# Design review: a minibinder for a Thoeris anti-defense 2-like protein

The target is a bacterial Thoeris anti-defense 2-like domain-containing protein, or possibly one domain of it.

Target sequence: MNFGEALECLKAGKRVSRTGWNGKNQFIFLIKGTDLQGTLGYGYGEYLGEPTIVDVLAIKTTSNQIQIGWIASQTDMLSEDWEVVE

Starting binder sequence: SSEEERERLRQKIIRKFRKLRRLARELLRTRDPERVRELIKKGRKVAKEIKELLKEYERKFPSDANSIMVGAQNAFNNWRQTEKIAEEWIEAQ

In silico complex, binder last:
């Protein structure tokens, strides 16, 4: 599927990956900002007010790390090898 | 509907996240050892309630669980760090 279709899957709560990533146990998923809103440690929000946390994409890497704030490259956006993964 | 049930369960978990954060904040401000012990007990109970709700969520809505589980990991990490600080403070009294 193309990137636009992958984005709709992400909004529906699905995980997506590119076939070119060759099943390396790596996928993109959407984090809903409200799922994080109540989890900030003390001090944040107390000094700045409590900002709204917006939705953000994340990548689960092949090294079993989660990087919050995944940004699609031009190659990713133009790719058509996106797929839903479990 | 299934979507309404999902959102109700999600909001219940998020409210528990906020309660756990409030307990953590109060715990770090408290200078009475007996009150500190009481707050630790309350926070542990809330953390257990969150774990139970997350099991239900994952069972019923597995396709959406990654997002709420990231929230849970952050909430539990913050609580565990706060609990450790409070226990060390009690030992120093």
């Amino acid at each position: 599927m193309n990137f636009g279709e992958a984005l709709e899957c992400l909004k529906a709560g699905k995980r997506v990956s590119r076939t070119g990533w060759n099943g390396k146990n790596q996928f993109i998923f959407l984090i809903k900002g409200t799922d994080l809103q109540g989890t900030l440690g003390y001090g944040y929000g107390e000094y700045l007010g409590e900002p709204t946390i917006v939705d953000v994409l994340a990548i689960k890497t092949t090294s079993n790390q989660i990087q919050i704030g995944w940004i699609a490259s031009q190659t990713d956006m133009l790719s058509e090898d996106w797929e839903v993964v479990e | 509907s299934s979507e309404e049930e999902r959102e109700r369960l999600r909001q219940k978990i998020i409210r528990k996240f906020r309660k756990l954060r409030r307990l953590a904040r109060e715990l770090l401000r408290t200078r009475d050892p007996e009150r500190v012990r009481e707050l630790i007990k309350k926070g542990r109970k809330v953390a257990k309630e969150i774990k139970e709700l997350l099991k239900e969520y994952e069972r019923k809505f597995p396709s959406d669980a990654n997002s709420i589980m990231v929230g849970a990991q952050n909430a539990f990490n913050n609580w565990r760090q706060t609990e450790k600080i409070a226990e060390e403070w009690i030992e120093a009294q």

Every structure and binding outcome described here comes from computation, and none has been measured in an experiment.

## 1. R18H+R21Y+N74S

With R18H+R21Y+N74S, the binder is predicted to bind more weakly than the starting design, which remains the current lead. In the lead, binder R21 forms a salt bridge with target E50, N74 hydrogen-bonds to target T39, and R18 only grazes target Q37 and G38. The variant cannot be placed reliably, so its contacts are unknown and no single replacement can be blamed.

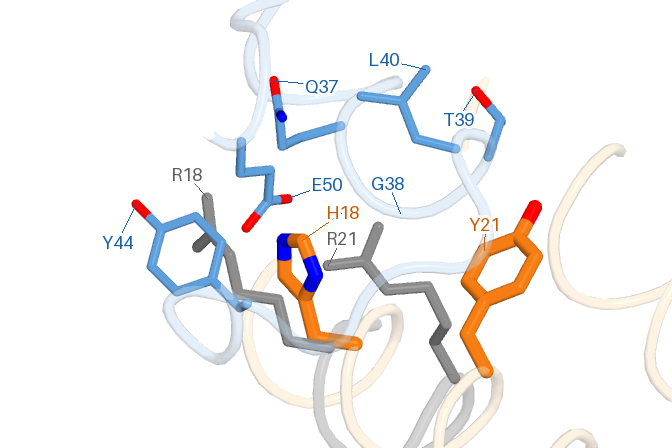
Binder R21Y and R18H near target Q37, G38 and E50, with old side chains in gray, new ones in orange and target residues in blue. Only one of the repeated predictions is pictured each time, with dashes for its possible hydrogen bonds; the discussion ignores those that don't recur across predictions.

## 2. R10V+A75V+N78Y

For R10V+A75V+N78Y, predicted affinity falls. On helix 1 of the current lead, R10 hydrogen-bonds to target T34 and pairs with the charge of target D35, neither of which a valine side chain can do. On helix 3, binder A75 and N78 lie beside target T39, where larger residues need more room. Either change could matter, but the new binding mode is too uncertain to tell.

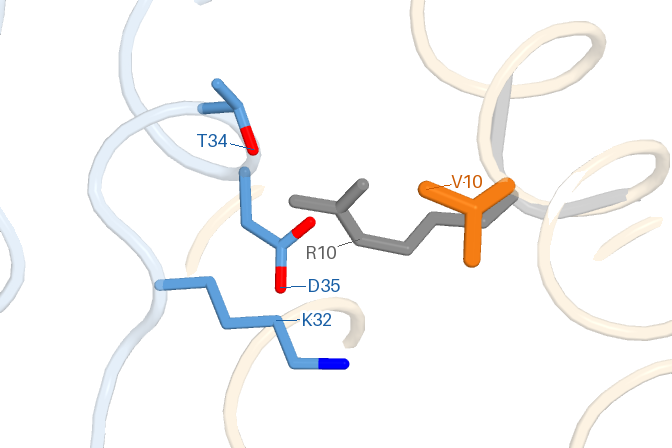
Binder R10V, overlaid on the earlier design's pose, with target K32, T34 and D35.

## 3. R25K+I68M+N74Q

The combination R25K+I68M+N74Q is predicted to be damaging. In the current lead, R25 forms a salt bridge with target E46, I68 rests against target D35, and N74 hydrogen-bonds to target T39. Each replacement keeps the general chemical character while altering reach or shape. Geometry may therefore matter, though there is no dependable model of this complex to show where.

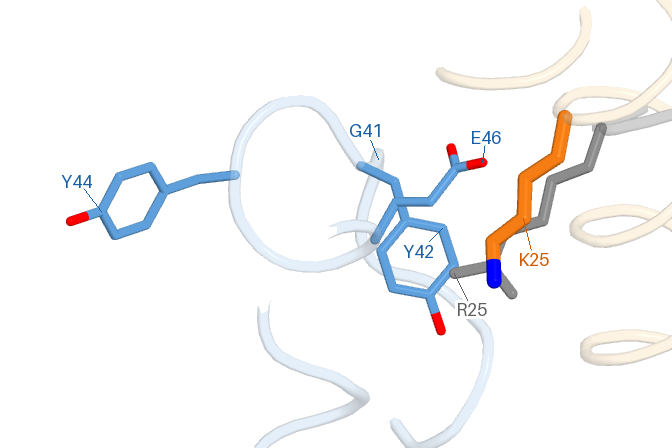
Binder R25K beside target Y42, Y44 and E46.

## 4. R21K+N66L+N74V

R21K+N66L+N74V leaves predicted affinity about the same, and is not carried forward. Binder K21 lies against target L40 and lacks the arginine's salt bridge to target E50. Binder L66 gives up a hydrogen bond to target R15 but touches target F27 as well as F29, while binder V74 meets target T39 without hydrogen bonding. Nonpolar contact may be compensating for the lost polar interactions.

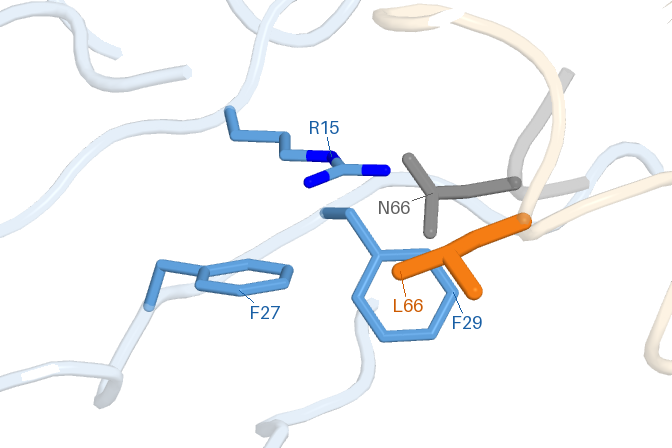
Binder N66L with target R15, F27 and F29.

## 5. R18Y+L28R

The R18Y+L28R design is predicted to bind far more tightly, and becomes the current lead. Where binder R18 only skimmed target Q37 and G38, Y18 settles against them. Glycine leaves the backbone exposed, a surface that plausibly suits a flat ring. Binder R28 keeps the leucine's contact with target Y42 and adds a salt bridge to target E46, as arginine offers both a nonpolar stem and a charged tip.

Elsewhere, binder I14 gains contact with target D35, and N78 gains a hydrogen bond to the target T39 backbone. Binder R25 loses touch with target Y42, and N66 loses its bond to target R15. The predicted gain belongs to the pair, since neither replacement is tried alone.

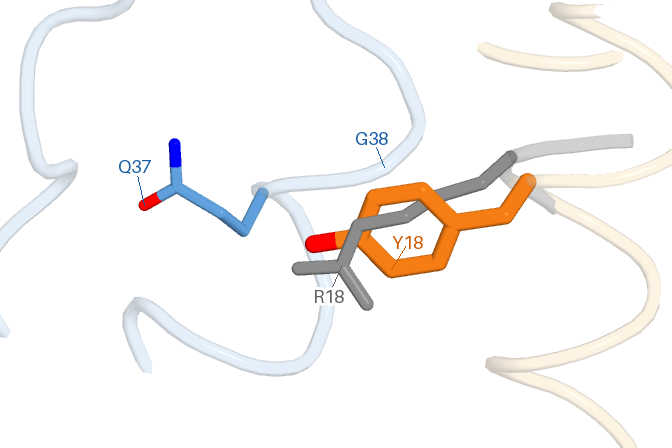
Binder R18Y next to target Q37 and G38.

## 6. R10L

R10L on its own has a strongly negative predicted effect. Leucine removes a positive charge from the vicinity of target K32, which could ease repulsion, but it also cannot make the arginine's hydrogen bond to target T34 or salt bridge to target D35. No well-defined complex emerges. The inference is that these polar interactions are worth much more than any relief from the like charge.

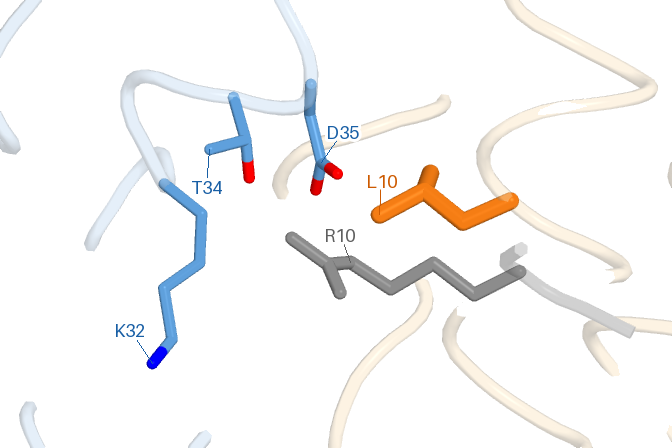
Binder R10L alongside target K32, T34 and D35.

## 7. P33I+A47V+D64E

With P33I+A47V+D64E, predicted affinity rises, and all three replacements enter the current lead. Binder positions 33 and 47 sit on helix 2 and have no lasting contact with the target before or after. Binder D64 lightly brushes target G13, and E64 does little more with target A12 and G13.

New hydrogen bonds link the binder S63 backbone to target R15, and binder N74 to target T39. Removing a proline might steady helix 2, but the replaced residues' own contacts do not explain the result.

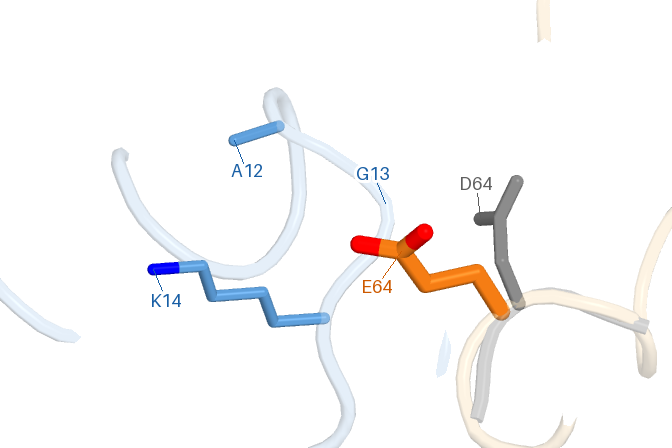
Binder D64E near target A12, G13 and K14.

## 8. I68V+V70L+N78D

I68V+V70L+N78D is predicted to bind much more weakly. In the current lead, these helix 3 residues each meet a different part of the target: I68 touches target D35, V70 covers target F29 and I31, and N78 hydrogen-bonds to the target T39 backbone. Aspartate lacks asparagine's side-chain donor and adds a negative charge, which is one possible cause. The variant has no trustworthy placement to confirm this.

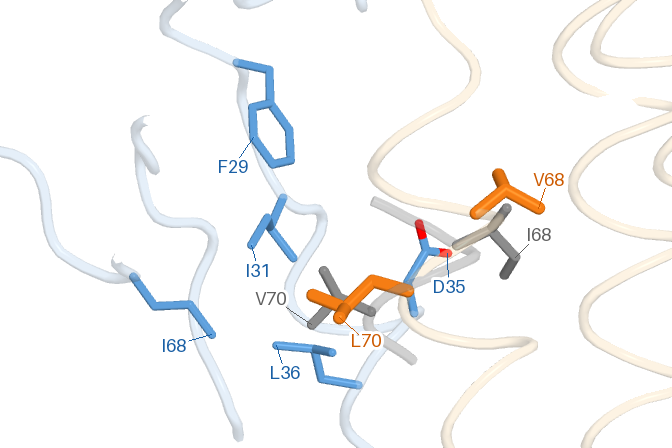
Binder V70L and I68V with target F29, I31, D35 and L36.

## 9. R21W+R25K+S67M

On introducing R21W+R25K+S67M, predicted affinity falls sharply. In the current lead, R21 hydrogen-bonds to the backbone of target L40 and Y44 and pairs with target E50, while R25 pairs with target E46. Binder S67 bonds to target D35 and the target K32 backbone. Bulky tryptophan and methionine seem poorly suited to these polar roles, but the variant's binding mode is unresolved and the effects cannot be separated.

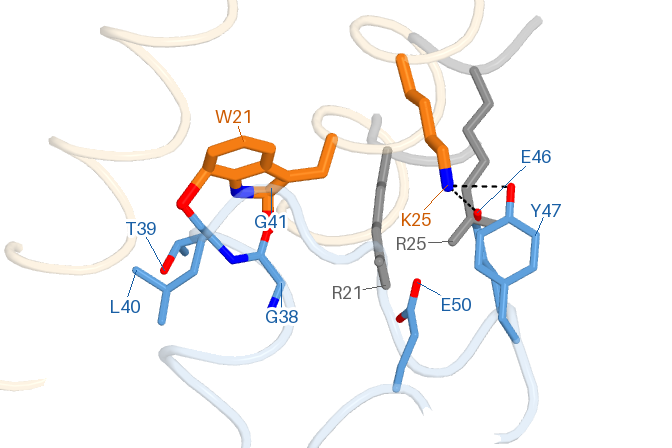
Binder R21W and R25K by target L40, G41, E46 and E50.

## 10. R10M

The single replacement R10M is predicted to be highly damaging. Binder M10 makes only glancing contact with target T34 and D35, without the arginine's hydrogen bond or salt bridge. Among other shifts, the binder backbone loses its bonds from I68 to target D35 and from S63 to target R15. Together with R10L, this suggests that a long side chain is not enough without a polar tip.

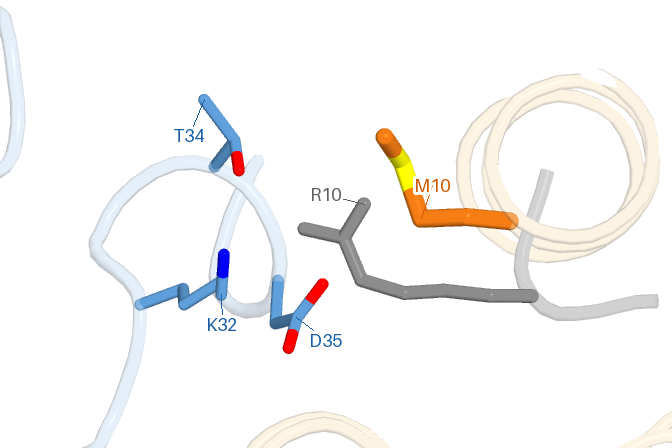
Binder R10M with target K32, T34 and D35.

## 11. N78H

N78H is predicted to be tolerated, with no clear gain, so the current lead keeps N78. Binder H78 preserves the hydrogen bond to the target T39 backbone and adds contact with target G41. Both side chains can donate a hydrogen bond, which may be why they appear interchangeable here.

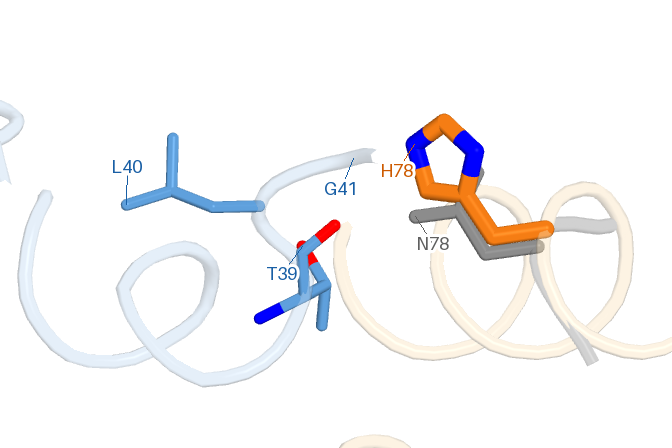
Binder N78H beside target T39, L40 and G41.

## 12. I14Y+F17Y+G71L

For I14Y+F17Y+G71L, the predicted effect is strongly negative. In the current lead, I14 sits against target D35, F17 lies over target G38 and T39, and G71 just reaches target D35, L36 and T39. All three replacements add bulk over the same short stretch of the target. Crowding is a reasonable guess, although no reliable complex is available to show a clash.

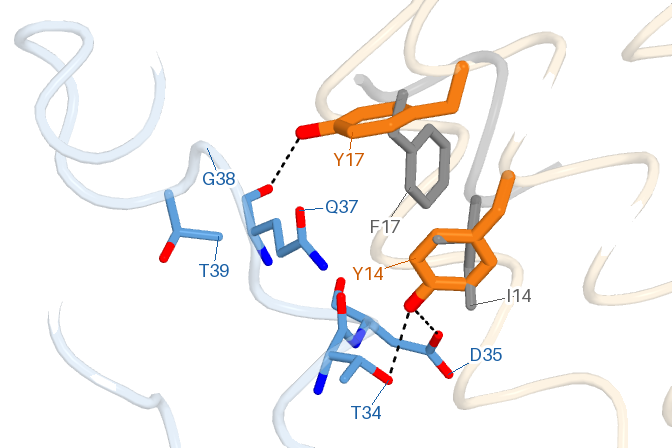
Binder I14Y and F17Y near target D35, Q37, G38 and T39.

## 13. E64Y

E64Y is predicted to be advantageous, and joins the current lead. Binder E64 had only marginal contact with target A12 and G13, whereas Y64 rests against G13. As at binder position 18, a ring seems to suit the exposed backbone around a glycine. The gain comes despite the loss of backbone hydrogen bonds from binder S63 to target R15 and from binder I68 to target D35.

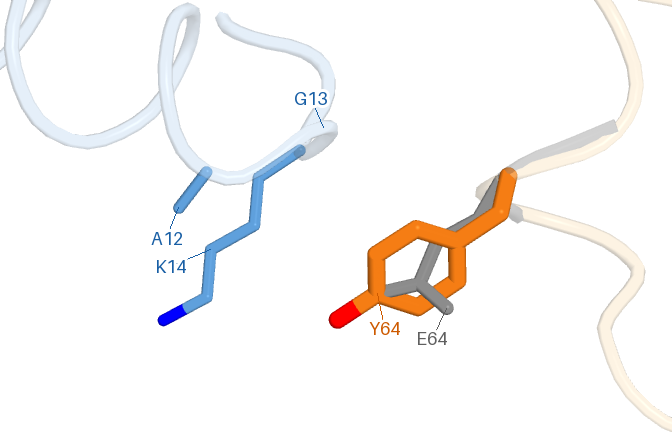
Binder E64Y next to target A12, G13 and K14.

## 14. V70L

With V70L, predicted affinity is essentially unchanged, and V70 stays. Binder L70 contacts the same strand residues as valine, target F29 and I31, and the backbone bond from binder I68 to target D35 returns. This suggests that V70L alone does not account for the loss in design 8, although the lead has since changed at position 64.

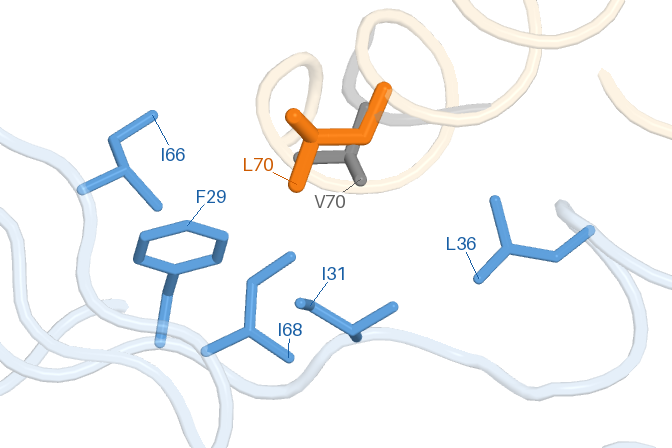
Binder V70L facing target F29, I31 and L36.

## 15. R6K+Y18H+A75L

The R6K+Y18H+A75L design is predicted to bind more weakly. Binder K6 loses the arginine's faint contact with target A12. Binder H18 still meets target Q37 and G38, and L75 still meets target T39, but binder F17 loses contact with target G38. A smaller ring at 18 or extra bulk at 75 might impair the fit, but the largely preserved contacts do not identify a cause.

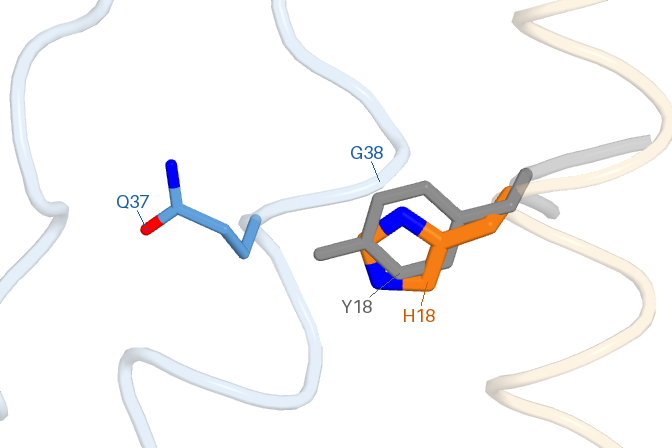
Binder Y18H with target Q37 and G38.

## 16. R10H+S63K+N66M

R10H+S63K+N66M lowers predicted affinity. Binder H10 hydrogen-bonds to target D35 but lacks the arginine's salt bridge and its bond to target T34. Binder K63 adds a salt bridge to target E86, and M66 keeps contact with target F27 and F29. Given the single replacements at position 10, losing arginine is the likeliest cause, though this design does not isolate it.

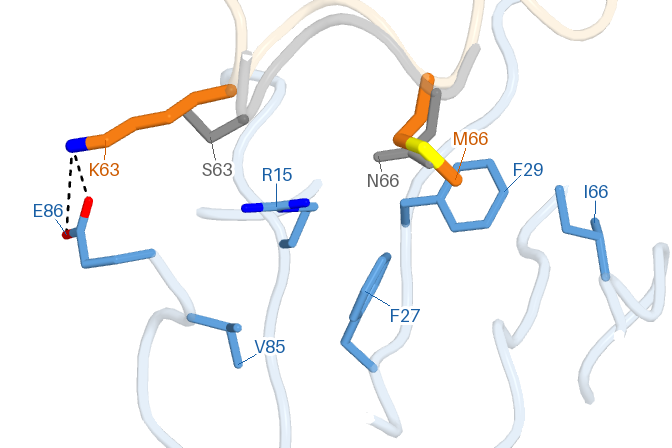
Binder N66M and S63K near target F27, F29 and E86.

## 17. V70F

The predicted effect of V70F is about neutral, and the current lead is retained. Binder F70 keeps contact with target F29 and I31 and extends to target I66 and I68. Hydrogen bonds appear from binder R6 to target A12 and from binder I68 to target D35. Meanwhile, binder N66 loses contact with target F27, N74 loses its bond to the target T39 backbone, and R10 approaches the like charge of target K32. These changes may offset one another.

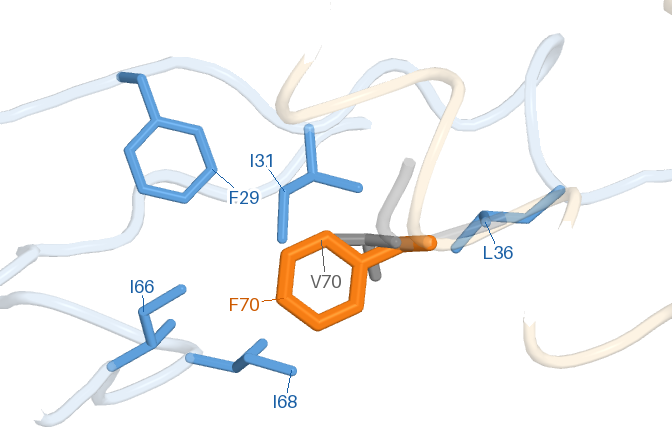
Binder V70F with target F29, I31, I66 and I68.

## What the predictions favor

The best design overall is design 13, which carries R18Y+L28R+P33I+A47V+D64Y relative to the start. It is predicted to bind far more tightly than the starting binder, through a confidently modelled interface.

Final binder sequence: SSEEERERLRQKIIRKFYKLRRLARELRRTRDIERVRELIKKGRKVVKEIKELLKEYERKFPSYANSIMVGAQNAFNNWRQTEKIAEEWIEAQ

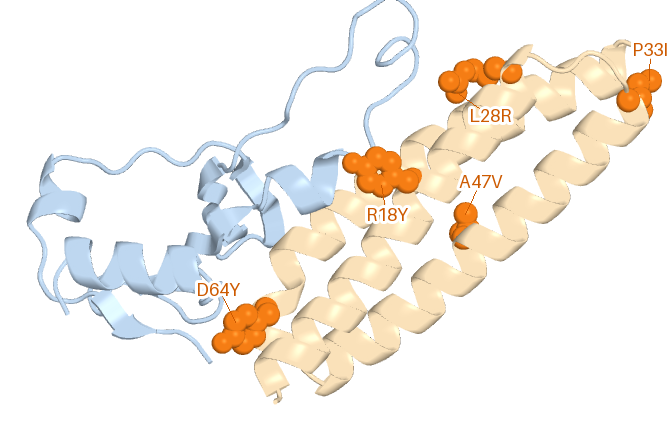
The whole final complex, with the target in pale blue, the binder in pale orange and side chains that differ from the start as orange spheres.

Binder helices 1 and 3 carry the interface. The clearest predicted preference is for arginine at position 10, facing target T34 and D35. The predictions also favor tyrosine at 64 against target G13 and, as a pair, tyrosine at 18 against target Q37 and G38 with arginine at 28 beside target Y42 and E46. Binder I33 and V47 come from a favorable combination but have no direct interface role.

Supporting contacts come from binder I14 and F17, which provide nonpolar surface along target D35 to T39, from R21 at target E50, and from the small, polar S67 at target D35. Binder N74, A75 and N78 gather around target T39, with histidine also accepted at 78. Position 70 accepts valine, leucine or phenylalanine over target F29 and I31, with no clear predicted reward for size.

Above all, the predictions argue against nonpolar residues at binder position 10. They also disfavor designs with aromatics at 21, aspartate at 78, or added bulk at 14, 17, 67, 71 and 75, although these cautions rest only on combined replacements.